Designing a minibinder against ribosomal protein L11 methyltransferase

The target is ribosomal protein L11 methyltransferase from Mesorhizobium japonicum.

Target sequence: MTQTRLHFTTGKIEAERIFAALELAFEDEGLPIAVLEVDEDQDIHEVSLYADGDVDTVEARVKDILAGLALSKPVEREVLPDIDWVARSLEGLKPVRAGRFFVHGAHDRRKRHSGELAIEIEAGLAFGTGHHGTTSGCLEMLEKVVRREHPRNALDLGTGSAVLAIAVAKLAHIPVLATDIDPVAVKVAAANARLNHVKALIETVTAPGFHHPIFGRRAPFDLIVANILARPLMRLAPQMAGHIALGGSIVLSGILERQRDAVISAYVGQNFRHVRTLYREGWVTIHLKH

Starting binder sequence: SFIAVLYNFIFQNALSNNVKAVASFLKLHGLTSDLVDDVKDVVKQIVKEQVKEVKGPSEIDVLGLKYKLAPMNKLLKSVKKQLKEDEERAQ

Predicted complex (target, then binder):
Amino acid sequence: MTQTRLHFTTGKIEAERIFAALELAFEDEGLPIAVLEVDEDQDIHEVSLYADGDVDTVEARVKDILAGLALSKPVEREVLPDIDWVARSLEGLKPVRAGRFFVHGAHDRRKRHSGELAIEIEAGLAFGTGHHGTTSGCLEMLEKVVRREHPRNALDLGTGSAVLAIAVAKLAHIPVLATDIDPVAVKVAAANARLNHVKALIETVTAPGFHHPIFGRRAPFDLIVANILARPLMRLAPQMAGHIALGGSIVLSGILERQRDAVISAYVGQNFRHVRTLYREGWVTIHLKH
Amino acid sequence: SFIAVLYNFIFQNALSNNVKAVASFLKLHGLTSDLVDDVKDVVKQIVKEQVKEVKGPSEIDVLGLKYKLAPMNKLLKSVKKQLKEDEERAQ
Repeated sequence: MTQTRLHFTTGKIEAERIFAALELAFEDEGLPIAVLEVDEDQDIHEVSLYADGDVDTVEARVKDILAGLALSKPVEREVLPDIDWVARSLEGLKPVRAGRFFVHGAHDRRKRHSGELAIEIEAGLAFGTGHHGTTSGCLEMLEKVVRREHPRNALDLGTGSAVLAIAVAKLAHIPVLATDIDPVAVKVAAANARLNHVKALIETVTAPGFHHPIFGRRAPFDLIVANILARPLMRLAPQMAGHIALGGSIVLSGILERQRDAVISAYVGQNFRHVRTLYREGWVTIHLKH
Repeated sequence: SFIAVLYNFIFQNALSNNVKAVASFLKLHGLTSDLVDDVKDVVKQIVKEQVKEVKGPSEIDVLGLKYKLAPMNKLLKSVKKQLKEDEERAQ
């Protein structure tokens, strides 16, 4: 199938305006549209639209949309080779390096450098798609918090694959409670704790939020980490405050930069103090103390 | 971490346009129809990281957007509609 990329460069603000207009105009056709940062320092961004079929009609429509925004950009064409993009997009799981941690699948085990704390995650669900910003931010922040505060226990809320619970167990050698609402995730988390030889430290439990008897038995926590969506994190702030130990720390991620202040505000409203924000690849990781 | 699980599940089901499976998954995780746009933003951010790692556009990386982001956006539009209908029925 022959694909043609229609593209041009512009500044970030114009690119965002153009992207919004193109997305609306081509919503029903489903044509892919992308904005790619080419050069941050020179404010060069590339807008791309992908057409298959009558490229001349699509280009004329793009030029009309640009004119409606009072813009005149030269639109370039690139005819793309016919390759199996579905197969290409499914290739490769990439490991994550953050601080002392090397998080990898089974086939990257030999790529560990001397002195790294390795975490092996069974392939598939939680590994290999490039979640460097949220995962790396959490790992880096946890290393700092554990070193400075010496927590005696921890909670990984919404654990998924247990990558963060395993990181805490390896850093601090303390009991970690790892919870998820999805029992499939809890099974995966338990298997990964075994794979990484920390099952004695990590208890995995299926629980919606804080609604389970285990929290009454294990709270208060010196450290809570949660890498989930920002608005659910904001809704959890009162319950976080009810389960954190005095002087304890919370590490939050899964938060886009634009959502940072809203999340901080929700937690400050529950008497948390903001300590630090780490920025990685458009994500933030937030450290708060009670 | 839930973010990786969420992305992988949506991507795997986007190629088959499995609206029902994704709607059920979001319901399990308490993600109502009003949160679907947040999910779209998260998915978009993850795809942007994948493209940025290659440094600049190439035909391989840019066509990756066609086979990743566009199908996921189309799927999530239908999932939002399904969740909204289910929520209205439950009232």

All structures and binding changes described here are computational predictions, unconfirmed by measurement.

Mutant 1 makes the edit E49Q in helix 3 of the starting binder. Glu49 hydrogen-bonds to target Trp283 and the Gly133 backbone, but lies against the similarly charged Glu281. Is E49Q bad news for predicted binding?

Result: No, neither good nor bad, so the start remains the current lead. Gln49 still touches target Glu281 but loses the hydrogen bonds, which may offset any relief from repulsion.

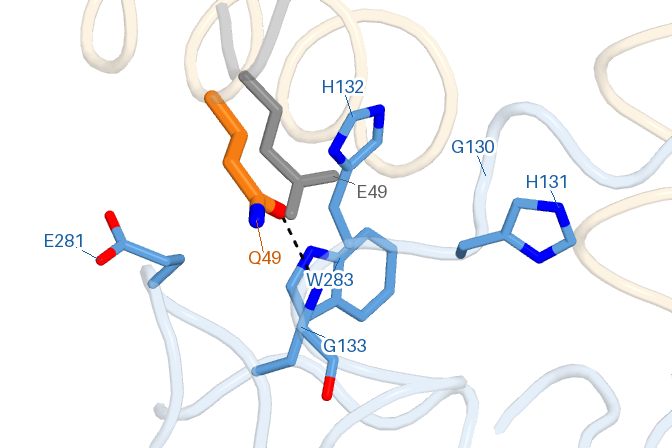
E49Q, with the old side chain gray, the new one orange, and target residues including Gly133, Glu281 and Trp283 blue. The close-ups each come from a single predicted structure, whose polar contacts are dashed; some don't hold up in repeat predictions, and the text doesn't count them.

Mutant 2 carries Q45F in helix 3. Gln45 rests against target Leu256 and Trp283 and hydrogen-bonds to the Glu281 backbone. What is the predicted effect on binding?

Result: Neutral, and the edit is dropped. Phe45 meets target Leu256, Gly282 and Trp283, so nonpolar contact may make up for the lost hydrogen bond.

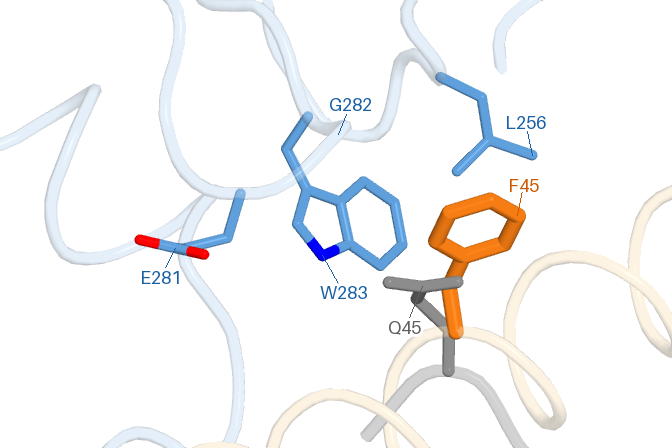
Q45F beside target Leu256, Glu281, Gly282 and Trp283.

Mutant 3 combines I3R in helix 1 with K66R in helix 4. Ile3 nestles among target Asn227, Ile228, Leu229 and Gly254, while Lys66 hydrogen-bonds to target Gln3, touches Pro32 and pairs with Asp52. Is this mutant predicted to bind more strongly?

Result: No, it is predicted to bind far more weakly and is discarded. The binder cannot be placed reliably, so its contacts are unknown. Forcing a charge into Ile3's largely nonpolar site seems likelier to hurt than exchanging lysine for arginine, but neither edit is tested alone.

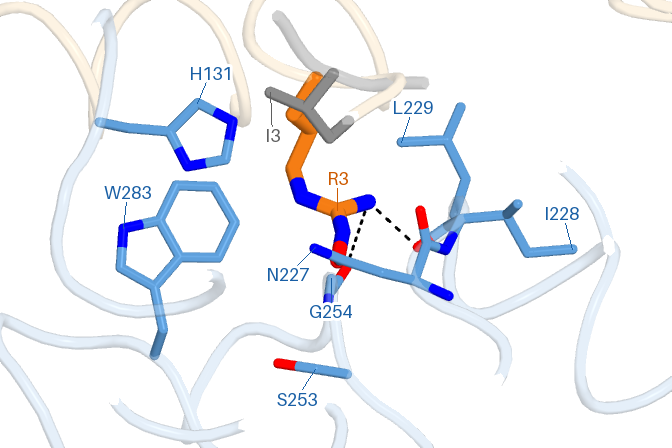
I3R with target residues including Asn227, Ile228, Leu229 and Gly254.

Mutant 4 pairs Q45F, at the position facing target Leu256 and Trp283, with E59Y in helix 4. Glu59 touches target Leu80 near the negatively charged Glu78. What is the computed binding outcome?

Result: A reduction, so neither edit stays. Phe45 sits much as before, and Tyr59 reaches target Tyr50, Leu80, Pro81 and Trp85. Since Q45F alone is neutral, suspicion falls on E59Y or the combination, although the new contacts do not explain the loss.

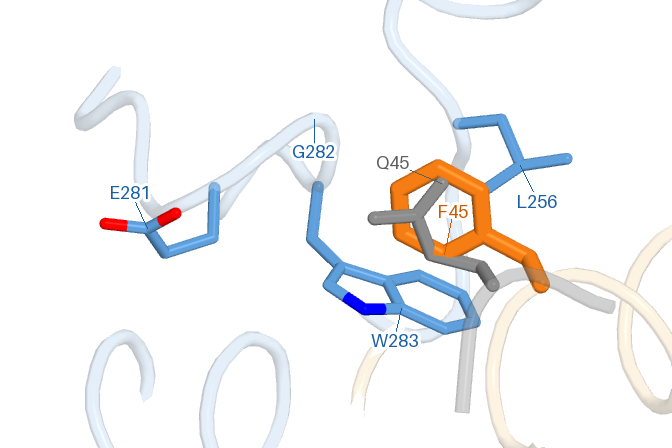
Q45F with target Leu256, Glu281, Gly282 and Trp283.

Mutant 5 carries A4P, near the beginning of helix 1. Ala4 only grazes target Ala126 and His131. Would this mutant be preferred over the current lead for engaging the target?

Result: Yes, it is predicted to bind better and becomes the current lead. Pro4 merely brushes target Thr135 and Asn227, but binder Ser1 gains a backbone hydrogen bond to target Gly158 and contact with Leu164. Proline often suits a helix's first turn, and its rigidity may steady the binder's N-terminus.

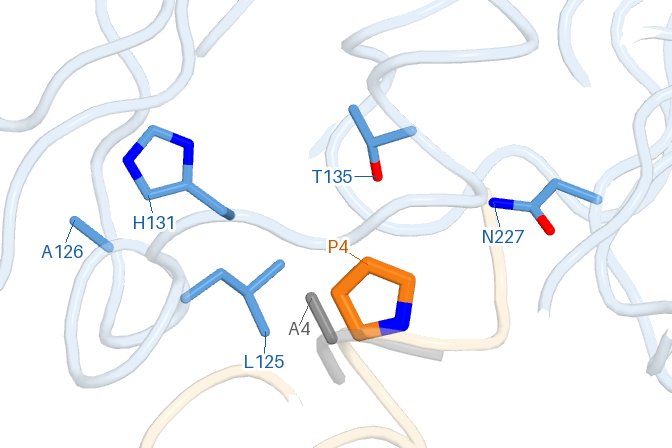
A4P among target residues including Ala126, His131, Thr135 and Asn227.

Mutant 6 carries V5D in helix 1, where Val5 lies against target Gly160. Is the edit expected to be bad news for binding?

Result: No, it makes little difference and is not kept. Asp5 skims target Ala126, Phe127, Gly160 and Ser161, and binder Ser1 loses touch with target Leu164. The valine probably contributes little.

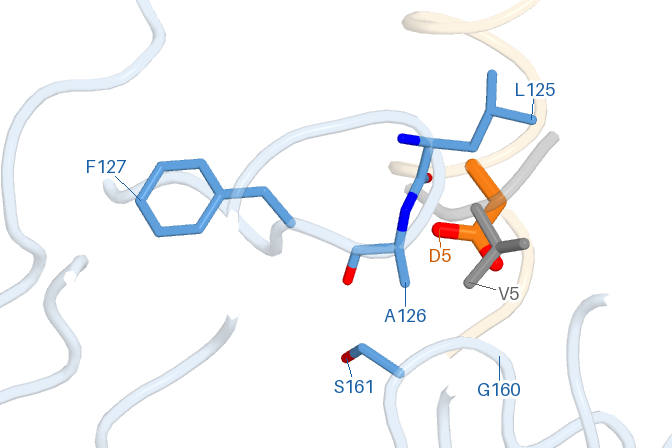
V5D near target residues including Phe127, Gly160 and Ser161.

Mutant 7 combines F11L in helix 1 with E53L in helix 3. Phe11 scarcely reaches target Val86, and Glu53 rests on target His131. How is predicted binding affected?

Result: Neutral, so the current lead stands. Leu11 settles against target Val86, while Leu53 has no lasting partner. The gain and loss may cancel, or both may be unimportant.

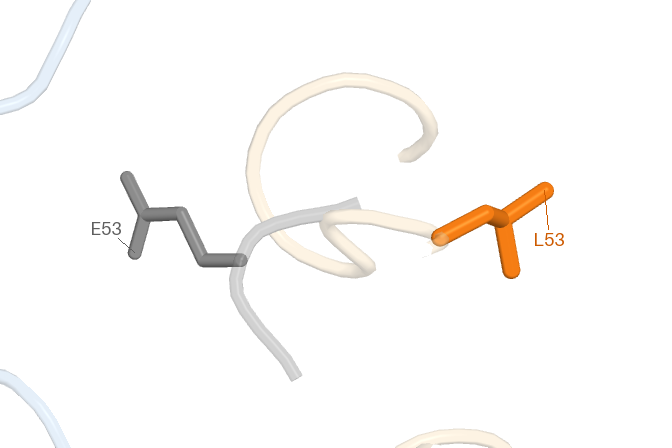
E53L, with the old binder overlaid on the new pose and no target residue near enough to draw.

Mutant 8 carries S1G at the N-terminus. Ser1 forms backbone hydrogen bonds with target Gly158 and Thr159, touches Leu164 and hydrogen-bonds to Asn227. Is stronger binding predicted?

Result: No, it appears comparable, and serine stays. Gly1 retains only the backbone bond to target Thr159. The contacts do not explain why this costs so little.

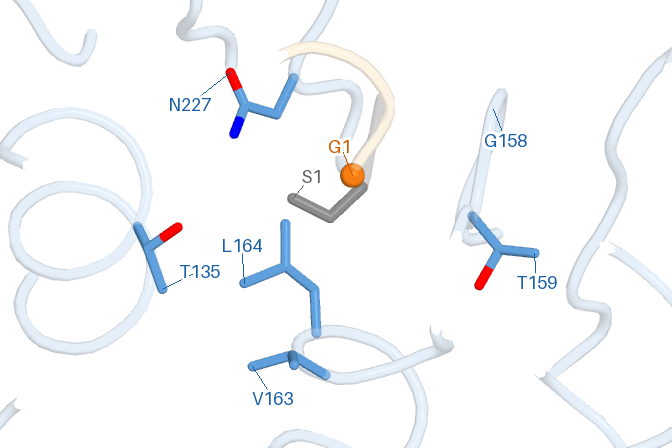
S1G with target residues including Gly158, Thr159, Leu164 and Asn227.

Mutant 9 combines L31V, in the loop after helix 2, with E59D. Leu31 touches target Leu229, and in the current lead Glu59 pairs with target Arg5 and hydrogen-bonds to Tyr50. What is the modelled binding outcome?

Result: No meaningful shift, and neither edit is retained. Val31 makes only faint contact with target Leu229, while Asp59 keeps the bonds to target Arg5 and Tyr50. Both edits shorten a side chain but preserve its chemistry, which may explain the tolerance.

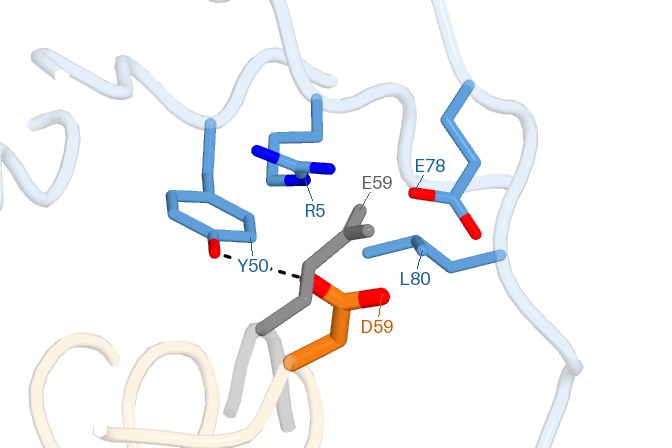
E59D beside target Arg5, Tyr50, Glu78 and Leu80.

Mutant 10 joins L28R in helix 2 to L35Q in helix 3. Leu28 lies against target Asp182, and Leu35 against target Arg231. Would it be preferred over the current lead?

Result: No, the current lead is predicted to bind better and stays. Arg28 forms a salt bridge with target Asp182, and Gln35 still touches target Arg231, but binder Asp34 loses its bridge to that arginine. The new charge pair may not repay the loss of nonpolar surface, though the edits cannot be judged separately.

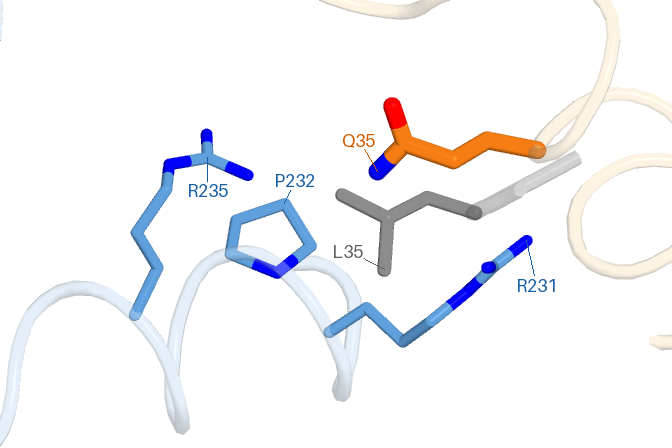
L35Q beside target Arg231, Pro232 and Arg235.

Mutant 11 combines I3F with L35D. Ile3 occupies its site by target Ile228 and Leu229, with a backbone hydrogen bond to Asn227, and Leu35 rests on target Arg231. Is this pair bad news for predicted binding?

Result: Yes, it is bad news, and both edits are dropped. Phe3 keeps the same neighbours but loses the backbone bond, while Asp35 forms a salt bridge with target Arg231. The ring may be too bulky, position 35 may prefer a nonpolar side chain, or both.

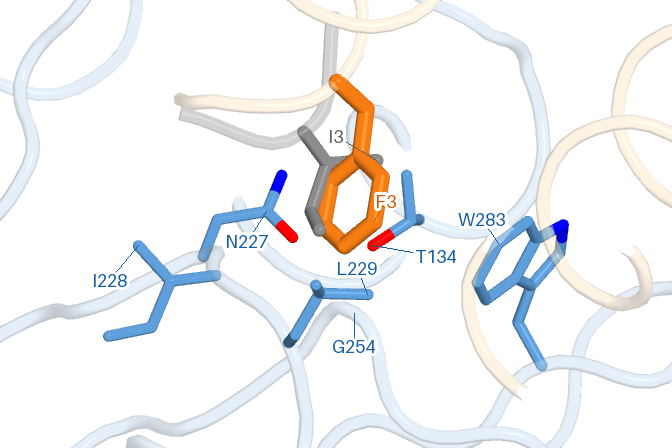
I3F among target residues including Asn227, Ile228, Leu229 and Gly254.

Mutant 12 carries K52R in helix 3 and I60Y in helix 4. Lys52 just brushes target Glu281, and Ile60 sits against target Trp85 and Arg88. What is the expected effect on binding?

Result: Neutral, leaving the current lead unchanged. Arg52 remains peripheral, and Tyr60 touches target Ile83 and Trp85 but leaves Arg88, apparently an even trade.

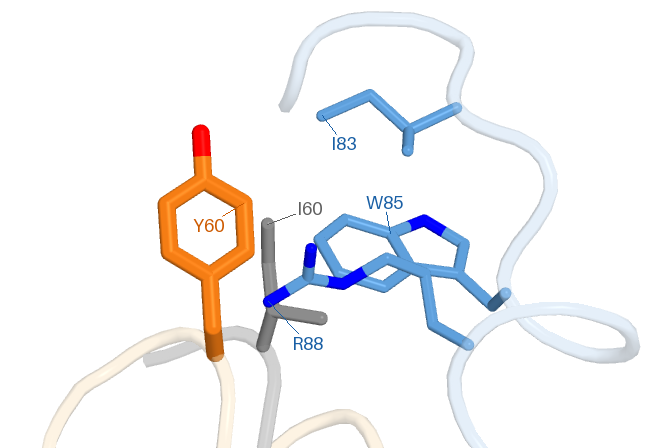
I60Y beside target Ile83, Trp85 and Arg88.

Mutant 13 places F2K and L6F in helix 1. Phe2 touches target Ile228 and makes backbone hydrogen bonds with Gly158 and Asn227, while Leu6 meets target Leu229. Is it predicted to bind more strongly?

Result: No, it is predicted to bind more weakly and is set aside. Lys2 gains a salt bridge to target Asp180, and Phe6 still meets target Leu229. However, the backbone bonds from binder position 2 to target Gly158 and from binder Ile3 to target Asn227 disappear, suggesting that one or both edits unsettle the N-terminus.

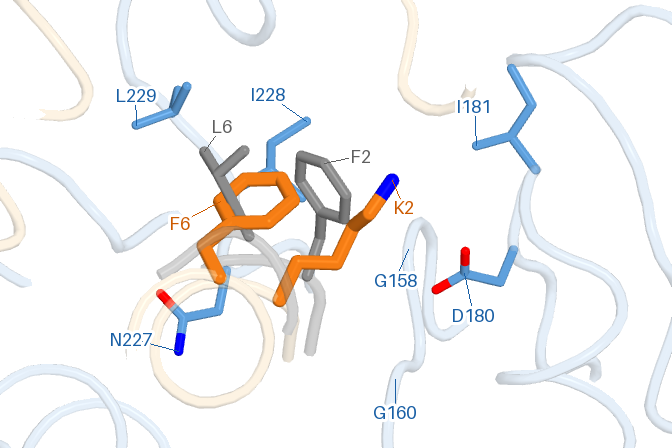
F2K and L6F with target residues including Gly158, Asp180, Asn227 and Leu229.

Mutant 14 carries N17G in the loop after helix 1, where Asn17 has no persistent contact with the target. What is the predicted binding outcome?

Result: No meaningful shift, so asparagine stays. Gly17 also lacks a lasting partner, probably because this position lies outside the interface.

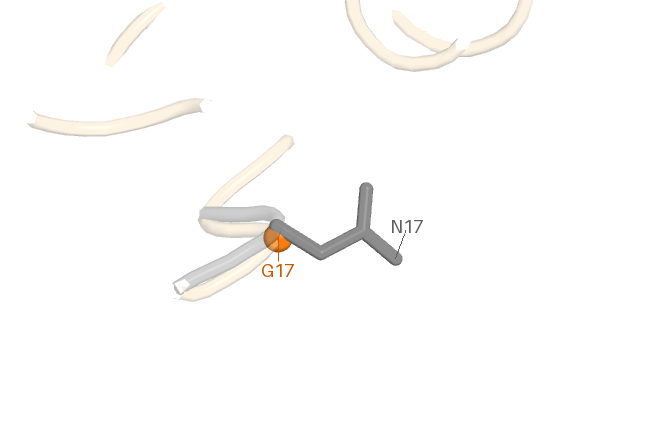
N17G, with the old binder overlaid on the new pose and no target residue near enough to draw.

Mutant 15 combines N8W in helix 1 with Y67M in helix 4. Asn8 grazes target Gly124, Leu125 and Phe127, and Tyr67 touches target Val86. Would it be preferred over the current lead?

Result: No, neither is predicted to bind better, and the current lead stays. Trp8 meets target Leu90 and hydrogen-bonds to the Gly124 backbone, while Met67 reaches target Gln3, Pro32, Tyr50, Leu80 and Trp85. Why this broader contact brings no benefit is unclear.

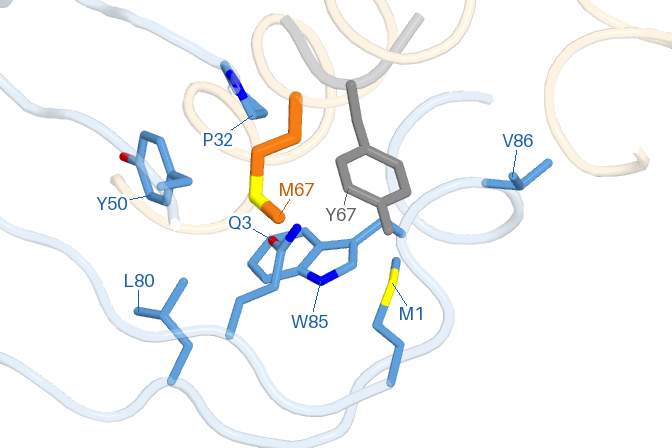
Y67M among target residues including Pro32, Tyr50, Leu80 and Trp85.

Mutant 16 pairs P57V, in the loop before helix 4, with I60E. Pro57 has no lasting target contact, and Ile60 rests against target Trp85 and Arg88. Is this pair bad news for predicted binding?

Result: No, it is good news, and the mutant becomes the current lead. Val57 also has no steady partner, but Glu60 forms a salt bridge with target Arg88, and binder Lys48 gains one with target Glu37. Charge pairing may help, as may a loop freed from proline, so neither edit can take sole credit.

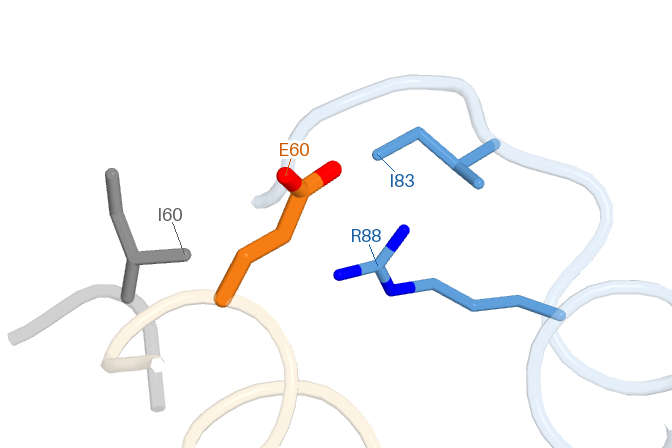
I60E near target Ile83 and Arg88, with the old binder overlaid on the new pose.

The best design overall is mutant 16, which carries A4P, P57V and I60E and is predicted to bind far better than the start.

Final binder sequence: SFIPVLYNFIFQNALSNNVKAVASFLKLHGLTSDLVDDVKDVVKQIVKEQVKEVKGVSEEDVLGLKYKLAPMNKLLKSVKKQLKEDEERAQ

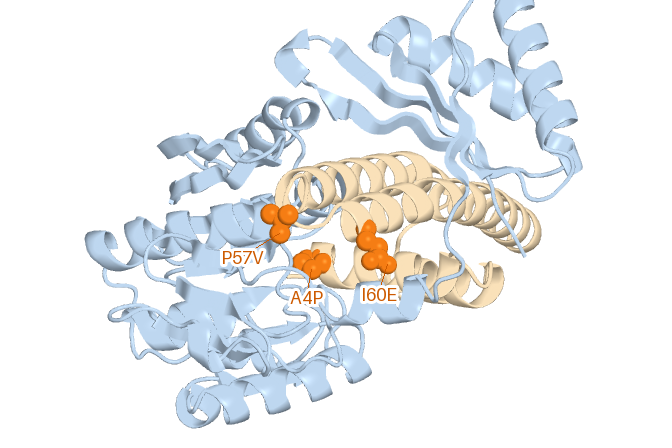
The whole final complex, with the target pale blue, the binder pale orange and side chains that differ from the start as orange spheres.

The predictions favor a binder whose first three residues make backbone hydrogen bonds to target Gly158, Thr159 and Asn227. Nonpolar Phe2, Ile3 and Leu6 cover target Ile228 and Leu229, and proline is preferred to alanine at binder position 4. In helix 3, binder Leu35 lies against target Arg231, binder Val42 and Ile46 meet target Trp283, and the binder's acidic Asp34, Asp38 and Asp41 pair with target Arg231 or Arg258. In helix 4, binder Leu63 and Tyr67 cover target Leu80 and Trp85, and glutamate at position 60, tested together with Val57, is favored opposite target Arg88.

The predictions argue against arginine or phenylalanine at binder position 3, lysine at 2, polar replacements for Leu28 and Leu35, and tyrosine at 59, although each appears only alongside another edit. They favor preserving the N-terminal backbone bonds and existing nonpolar contacts, since an added salt bridge or a larger side chain does not reliably improve predicted binding.